The starting design is a 94-residue helical minibinder, set against a response regulator from Alphaproteobacteria, or possibly a single domain of one.

Target sequence: MCHVLVIEDEPMIAEIICDFLRDEGATSFDVAETADDAIRMAAAHRPKVITSDIRLAKGRGPDAVNVIRARHGELPTIFITGTPDECGPCKYAVAVLAKPFSPLMLADAFSRALAAA

Starting binder: MSEEEIEDLLRRMFPIAIRGLGELYKNEEAVERHVERMRRAARVFLTEEEFEEHGERFLELLREYLLAHRDDILDSLEERLRAADEFMRRFRRR

Structure prediction before any mutation:
């Protein structure tokens, strides 16, 4: 069983990410469009892996992930960014994927995240 | 990416791109807003060169599809997947 939290405010992008991760062994997903939703969803169903954009329409992905990790322990995280400079303190991340990224880059990052989980 | 990998990506994007047919794409302005959303999504996964070679053509054909089928209702995943196969055959032939 592999539940993934996808923090992404563009639903079409999130759905594409979920589709690719499903091929890589993810079995269920929550998609959070806001930092607040991400925090609530993680409390309701603890993810095995988190994928997160850095900028959201409301809030920042790294801020939500920091809260989630503080409450639920270390969770393997993959960040996705158009601007690598904006990650902030995310050394704990399994990977930081710069846009554009190929499905193979996502698959590799996910495999490493599963190994760390 | 190889051309096969790019085609697989685009084939997977198409069923997502046509959700809402019959309801959401009633006029040219609505179609153009949706095509722009799909452009942003495609740019997440395609380099500039890949987008110019394949993504622009995908979006052009998607625009044509949305306009031609805006009254169609494709509610099930199965229906959208069949439409994707037909769409990709046209994409490959061009």
């Amino acid at each position: 069983m592999c539940h993934v939290l996808v923090i992404e405010d563009e639903p079409m992008i999130a759905e594409i990410i979920c589709d690719f991760l499903r091929d890589e062994g993810a079995t269920s997903f929550d998609v959070a469009e806001t930092a607040d939703d991400a925090i609530r969803m993680a409390a309701a169903h603890r993810p095995k892996v988190i994928t997160s954009d850095i900028r959201l329409a409301k809030g920042r992905g790294p801020d939500a992930v920091n809260v989630i990790r503080a409450r639920h322990g270390e969770l393997p995280t993959i960040f996705i960014t158009g601007t690598p400079d904006e990650c902030g303190p995310c050394k704990y991340a399994v990977a930081v994927l710069a846009k554009p990224f190929s499905p193979l880059m996502l698959a590799d990052a996910f495999s490493r995240a599963l190994a760390a989980a | 990416m190889s051309e096969e990998e790019i085609e697989d990506l685009l084939r997977r994007m198409f069923p997502i791109a046509i959700r809402g047919l019959g309801e959401l794409y009633k006029n040219e302005e609505a179609v153009e807003r949706h095509v722009e959303r799909m452009r942003r999504a495609a740019r997440v996964f395609l380099t500039e060169e890949e987008f110019e070679e394949h993504g622009e053509r995908f979006l052009e054909l998607l625009r044509e599809y949305l306009l031609a089928h805006r009254d169609d209702i494709l509610d099930s995943l199965e229906e959208r997947l069949r439409a994707a196969d037909e769409f990709m055959r046209r994409f490959r032939r061009r």

The binder lays its first two helices across the target helix running from Met12 to Asp23 and the neighboring loop around Phe101. In the middle, binder Met13, Ile16, Met38, Val44 and Phe45 cover a largely hydrophobic surface. Around them, binder Arg12, Arg19 and Arg40 pair with the target's acidic side chains. All the structures and outcomes here come from comparing computed models, and none is measured.

## Arginine 37 to isoleucine

Binder Arg37, in helix 2, only grazes target Met12. Carrying isoleucine there, the binder is predicted to bind far worse than the starting design. The mutant has no reliable placement on the target. So slight a contact does not explain the loss, though a β-branched residue may suit this helix poorly.

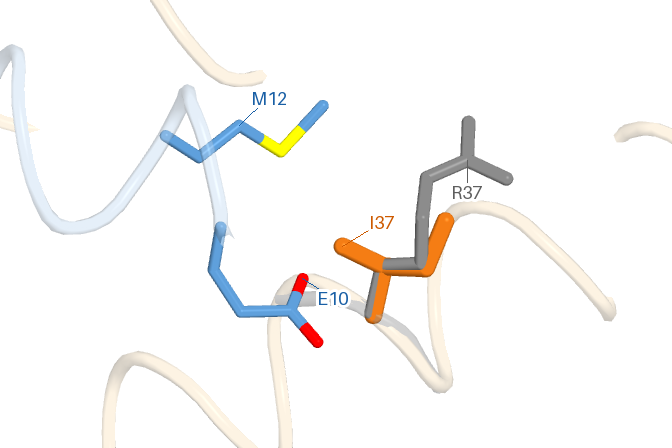
Arginine 37 to isoleucine, overlaid on the earlier design's pose, with the old side chain gray, the new one orange, and target Glu10 and Met12 blue. The close-ups each come from a single predicted structure, whose polar contacts are dashed; the discussion ignores those that don't recur across predictions.

## Methionine 1 to tyrosine

The binder's N-terminal Met1 rests against target Ser102. Here the swap to tyrosine lowers predicted binding. The ring keeps Ser102 and also reaches target Pro103, so touching more of the target is not enough, and the contacts leave the cost unexplained.

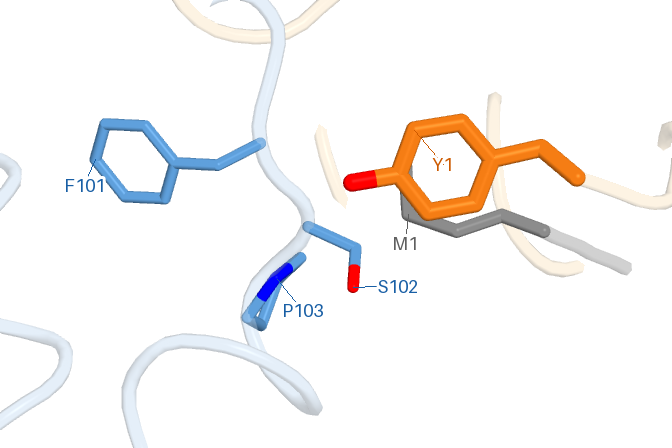
Methionine 1 to tyrosine, beside target Phe101, Ser102 and Pro103.

## Valine 44 to arginine

Val44, in binder helix 2, nestles among target Ile13, Lys99 and Phe101, and its backbone hydrogen-bonds to that of Phe101. As a result of the swap to arginine, much of the predicted affinity is lost. No convincing complex forms in the model. A long cation probably fits badly in a snug, mostly nonpolar site beside a lysine.

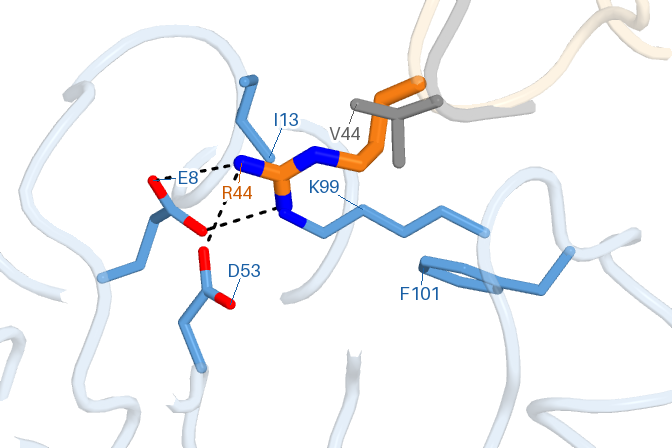
Valine 44 to arginine, with target Glu8, Ile13, Asp53, Lys99 and Phe101.

## Arginine 12 to tyrosine

From helix 1, binder Arg12 forms salt bridges with target Asp19 and Asp23 and lies against Phe20. With tyrosine in its place, the binder is expected to bind far worse. Its position on the target becomes uncertain. Tyrosine could in principle pack against Phe20, but it lacks the positive charge that the aspartates seem to call for.

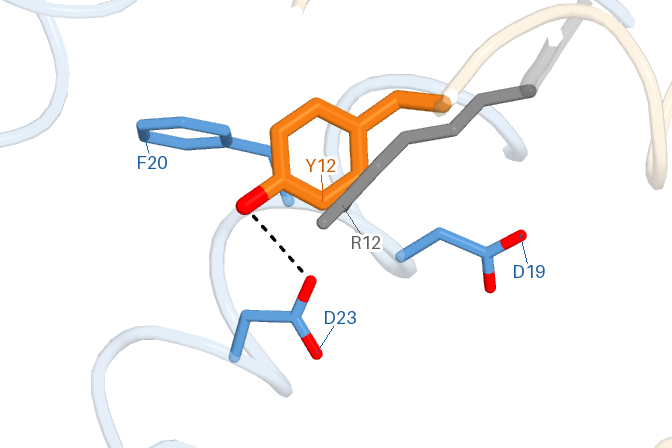
Arginine 12 to tyrosine, facing target Asp19, Phe20 and Asp23.

## Arginine 12 to lysine

The same binder arginine, spanning target Asp19, Phe20 and Asp23, now becomes lysine. This swap keeps predicted binding about steady and is not carried forward. Lys12 holds on to Phe20 and the Asp23 salt bridge, while the bridge to Asp19 goes, as does the one from binder Arg40 to target Glu10. A positive charge on a long aliphatic stem appears to be enough here.

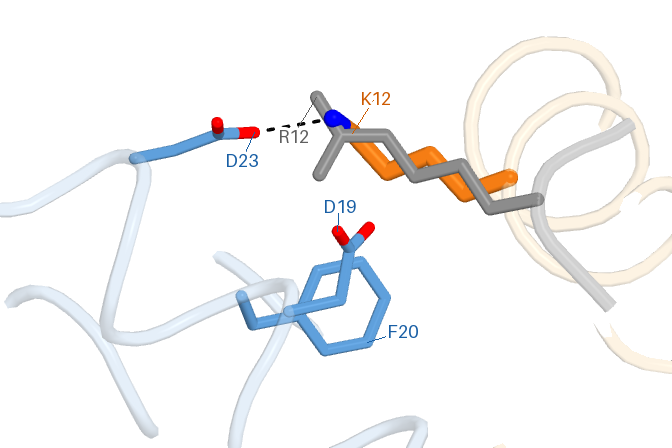
Arginine 12 to lysine, with target Asp19, Phe20 and Asp23.

## Threonine 47 to phenylalanine

Binder Thr47 sits in the loop after helix 2, just brushing target Pro100. With the swap to phenylalanine, computed affinity falls steeply. The model cannot place this mutant with confidence. The ring may be too bulky for this edge of the interface, or the loop may depend on threonine for its shape.

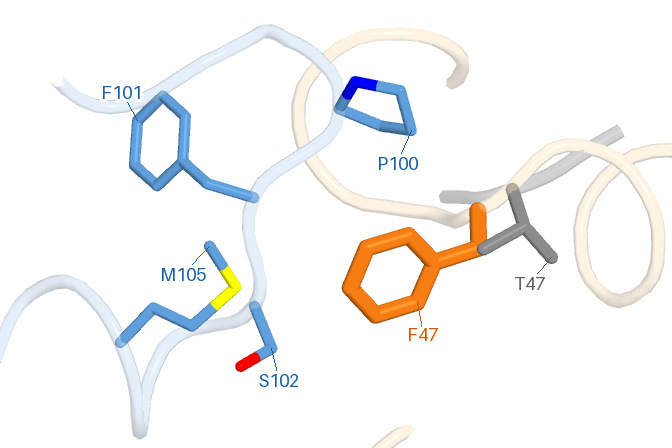
Threonine 47 to phenylalanine, overlaid on the earlier design's pose, near target Pro100, Phe101, Ser102 and Met105.

## Alanine 83 to valine

Ala83 lies in binder helix 4 and makes no lasting contact with the target. Carrying valine, the binder is predicted to bind far worse. No dependable binding mode emerges. The cause is presumably indirect: valine is larger and less comfortable in a helix, and could disturb the fold that supports the binding face.

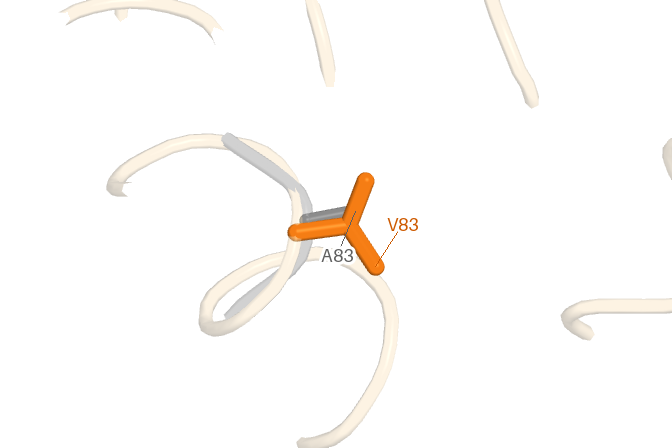
Alanine 83 to valine, overlaid on the earlier design's pose, with no target residue close enough to draw.

## Methionine 13 to glutamine

Binder Met13, in helix 1, leans on target Ile16. Here glutamine sharply lowers modelled binding. The docking is no longer well defined. Since the two side chains are similar in length, the likely problem is polarity, as an amide gives up water and gets no hydrogen bond back from an isoleucine side chain.

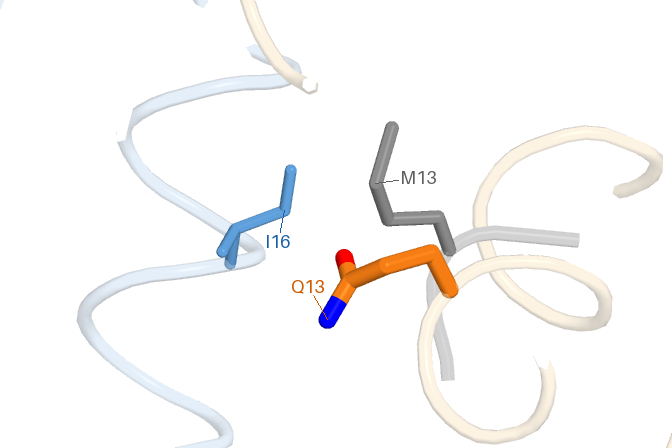
Methionine 13 to glutamine, next to target Ile16.

## Phenylalanine 45 to methionine

At the end of helix 2, binder Phe45 presses against target Ile16 and Phe101. As a result of the swap to methionine, predicted affinity is lost. Met45 retains both partners and also touches target Phe20 and Pro103. A flexible chain evidently reaches widely, but a rigid aromatic ring may fill this space better.

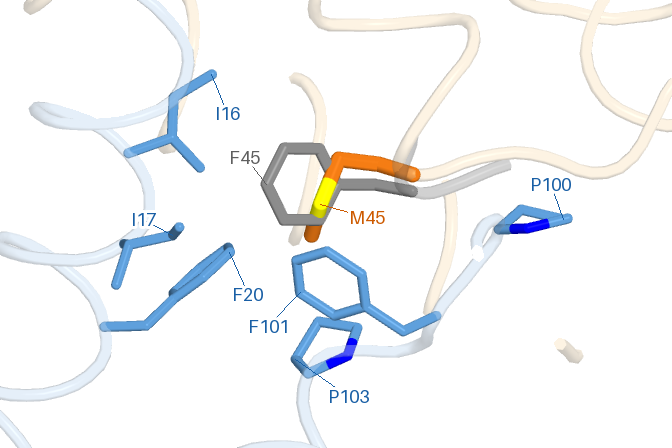
Phenylalanine 45 to methionine, among target Ile16, Ile17, Phe20, Pro100, Phe101 and Pro103.

## Isoleucine 16 to tyrosine

The binder's own Ile16, in helix 1, lies across target Glu15 and Ile16. The tyrosine mutant is predicted to bind worse than the starting design, which is still the best design so far. Tyr16 keeps Glu15 but trades target Ile16 for Met12. The larger ring probably cannot settle where isoleucine does, and so gives up a useful hydrophobic contact.

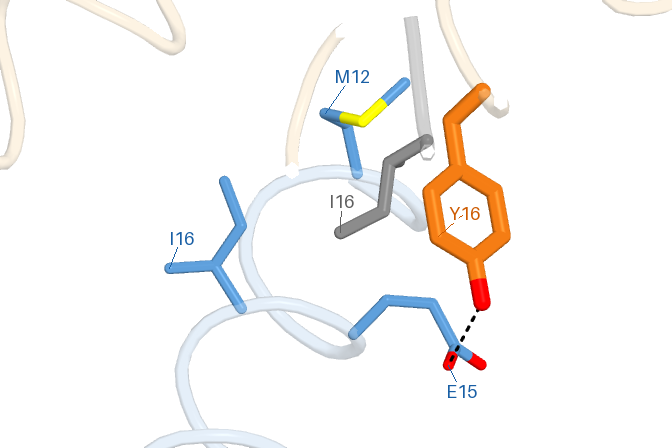
Isoleucine 16 to tyrosine, against target Met12, Glu15 and Ile16.

## Methionine 38 to leucine

Binder Met38, in helix 2, meets target Met12. Here leucine raises predicted binding, and this mutant becomes the best design so far. Leu38 touches the same methionine, while the salt bridge from binder Arg40 to target Glu10 drops out. The contacts alone do not account for the gain, but leucine has fewer conformations to give up and may offer a firmer hydrophobic surface.

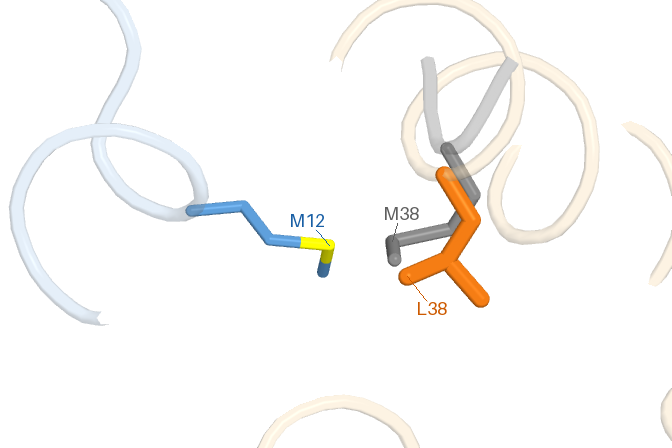
Methionine 38 to leucine, beside target Met12.

## Arginine 12 to leucine

In the Leu38 design, binder Arg12 pairs with target Asp19 and Asp23, rests on Phe20, and hydrogen-bonds to the Asp19 backbone. As a result of the swap to leucine, a great deal of predicted affinity is lost. Leu12 still touches Asp19 and Phe20, but the polar bonds vanish and binder Ile16 parts from target Ile16. Taken with the tyrosine and lysine mutants, this points to positive charge as the main requirement at this position.

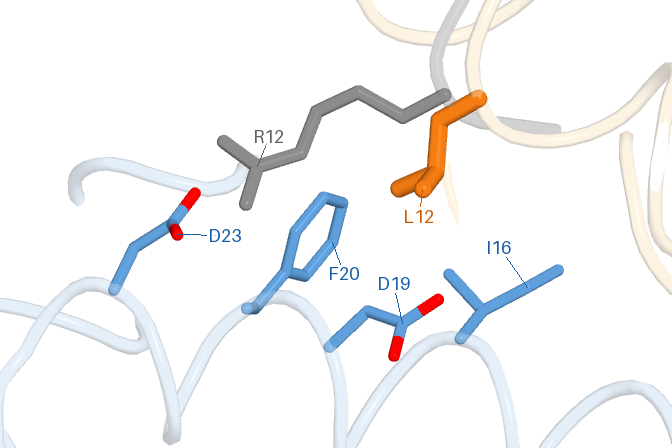
Arginine 12 to leucine, with target Ile16, Asp19, Phe20 and Asp23.

## Proline 15 to arginine

Pro15 sits within binder helix 1 and has no consistent partner on the target. Carrying arginine there, the binder is predicted to bind better than the best design so far, and the swap goes forward alongside Leu38. Arg15 forms a salt bridge with target Asp19, and binder Arg40 regains target Glu10. Both the added charge and the removal of a helix-straining proline could help, and this mutant cannot separate them.

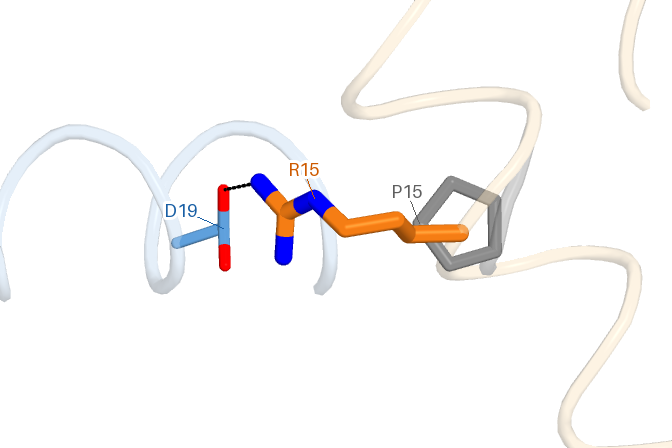
Proline 15 to arginine, with target Asp19.

## Arginine 43 to phenylalanine

Binder Arg43, in helix 2, makes only glancing contact with target Pro100. Here phenylalanine greatly lowers predicted binding relative to the design with Arg15 and Leu38. The ring is just as marginal a neighbor of Pro100. Elsewhere, binder Glu5 leaves target Leu104, while binder Arg12, His34 and Phe45 pick up packing against target Asp19, Met12 and Phe20, respectively. These shifts suggest a slightly reseated binder, but do not explain so large a loss.

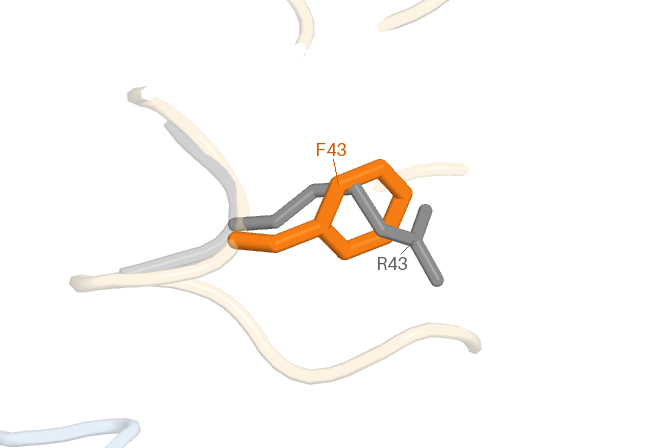
Arginine 43 to phenylalanine, with no target residue near enough to be drawn.

## Glutamate 28 to aspartate

Glu28, early in binder helix 2, does not steadily engage the target. With the swap to aspartate, affinity is neither clearly gained nor lost in the prediction, so glutamate stays. Asp28 also finds no partner, and shortening a side chain away from the interface while keeping its charge probably changes little.

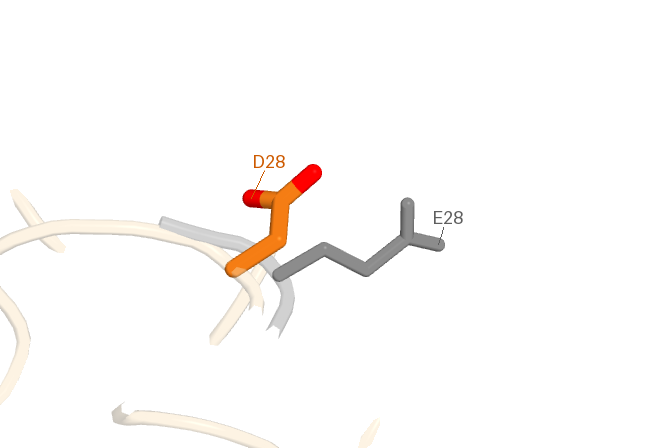
Glutamate 28 to aspartate, with no target residue within drawing range.

## Leucine 24 to glutamate

Binder Leu24 lies in the loop between the first two helices, without a stable target contact. Carrying glutamate, the binder is expected to bind much like the best design so far, which keeps its leucine. Glu24 likewise stays off the target, and the loop apparently accommodates a charge.

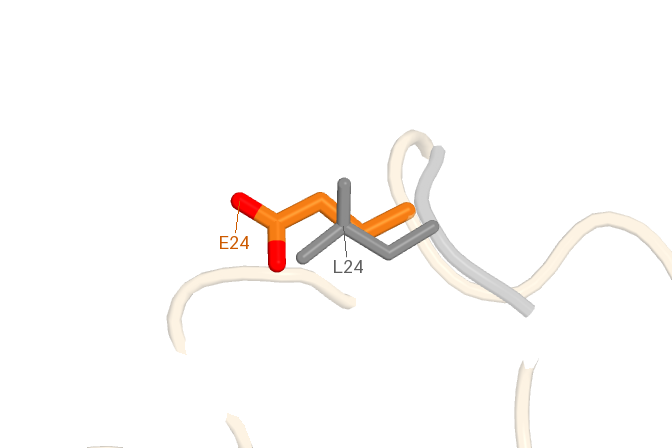
Leucine 24 to glutamate, with no target residue close enough to show.

## Glutamate 5 to methionine

In the best design so far, Glu5 of binder helix 1 lies against target Leu104. Here methionine leaves computed binding about level and is not kept. Met5 maintains that contact, and binder Phe45 gains one with target Phe20. Glutamate's methylene groups may already supply what packing this peripheral site needs.

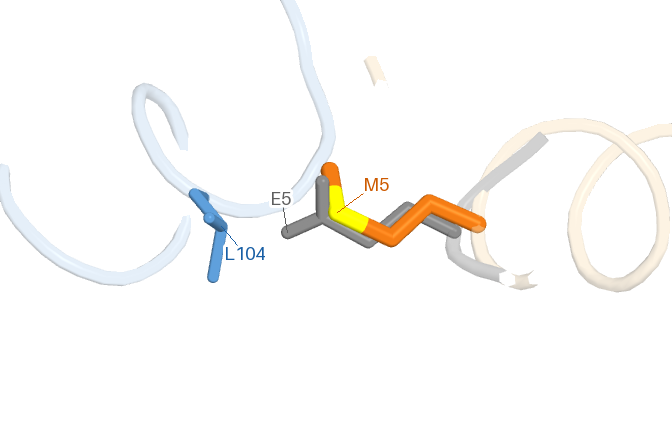
Glutamate 5 to methionine, beside target Leu104.

## Histidine 54 to aspartate

His54, in binder helix 3, has no persistent contact with the target. After the swap to aspartate, predicted affinity is essentially unchanged, and histidine is retained. Asp54 makes no steady contact either, so its charge is probably too remote from the target's acidic patch to matter.

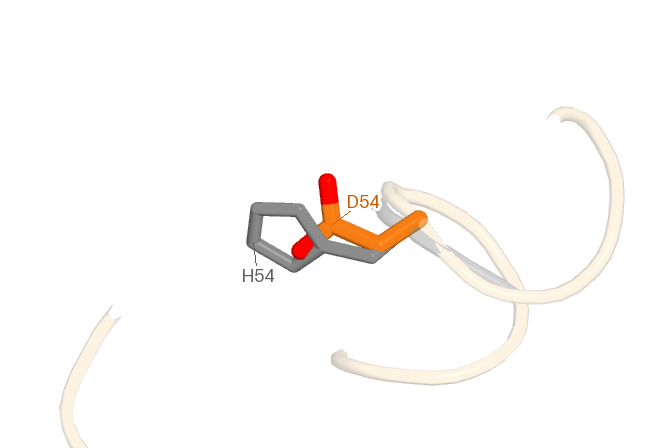
Histidine 54 to aspartate, with no target residue near enough to appear.

## The design and its target

The best design overall combines methionine 38 to leucine with proline 15 to arginine. It is predicted to bind far better than the start, and its interface is modelled with confidence.

Final binder: MSEEEIEDLLRRMFRIAIRGLGELYKNEEAVERHVERLRRAARVFLTEEEFEEHGERFLELLREYLLAHRDDILDSLEERLRAADEFMRRFRRR

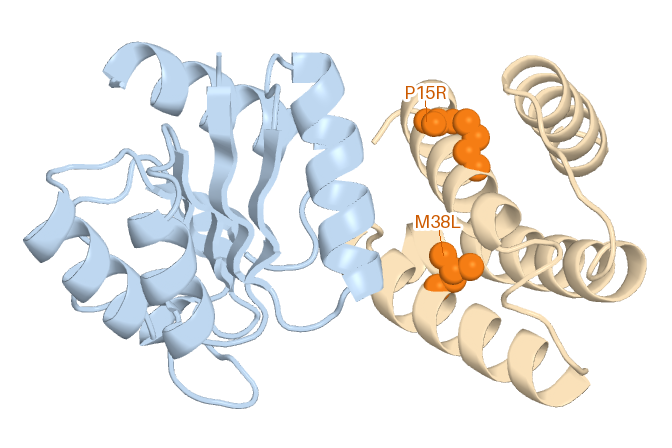
The whole final complex, with the target pale blue, the binder pale orange, and the changed side chains, Arg15 and Leu38, as orange spheres.

The predictions favor a binder that covers the target's Met12, Ile13, Ile16 and Phe101 with closely fitting nonpolar side chains. On the binder, that means methionine at 13, isoleucine at 16, leucine at 38, an aromatic ring at 45, and a compact valine at 44, where the two backbones hydrogen-bond. They also favor positive charge facing the target's acidic rim: arginine or lysine at 12 for the patch around Asp23, and arginine at 15 for Asp19. Binder Arg19 and Arg40 extend that pattern to target Glu15 and Glu10, though neither is tested by a swap.

The models disfavor polar or charged residues in the hydrophobic center, an uncharged residue at binder position 12, and the bulky aromatics tried at 1, 16, 43 and 47. The swaps at 5, 24, 28 and 54 are tolerated, but having little target contact does not make a position free, since β-branched replacements in the helices at 37 and 83 both carry a heavy predicted cost.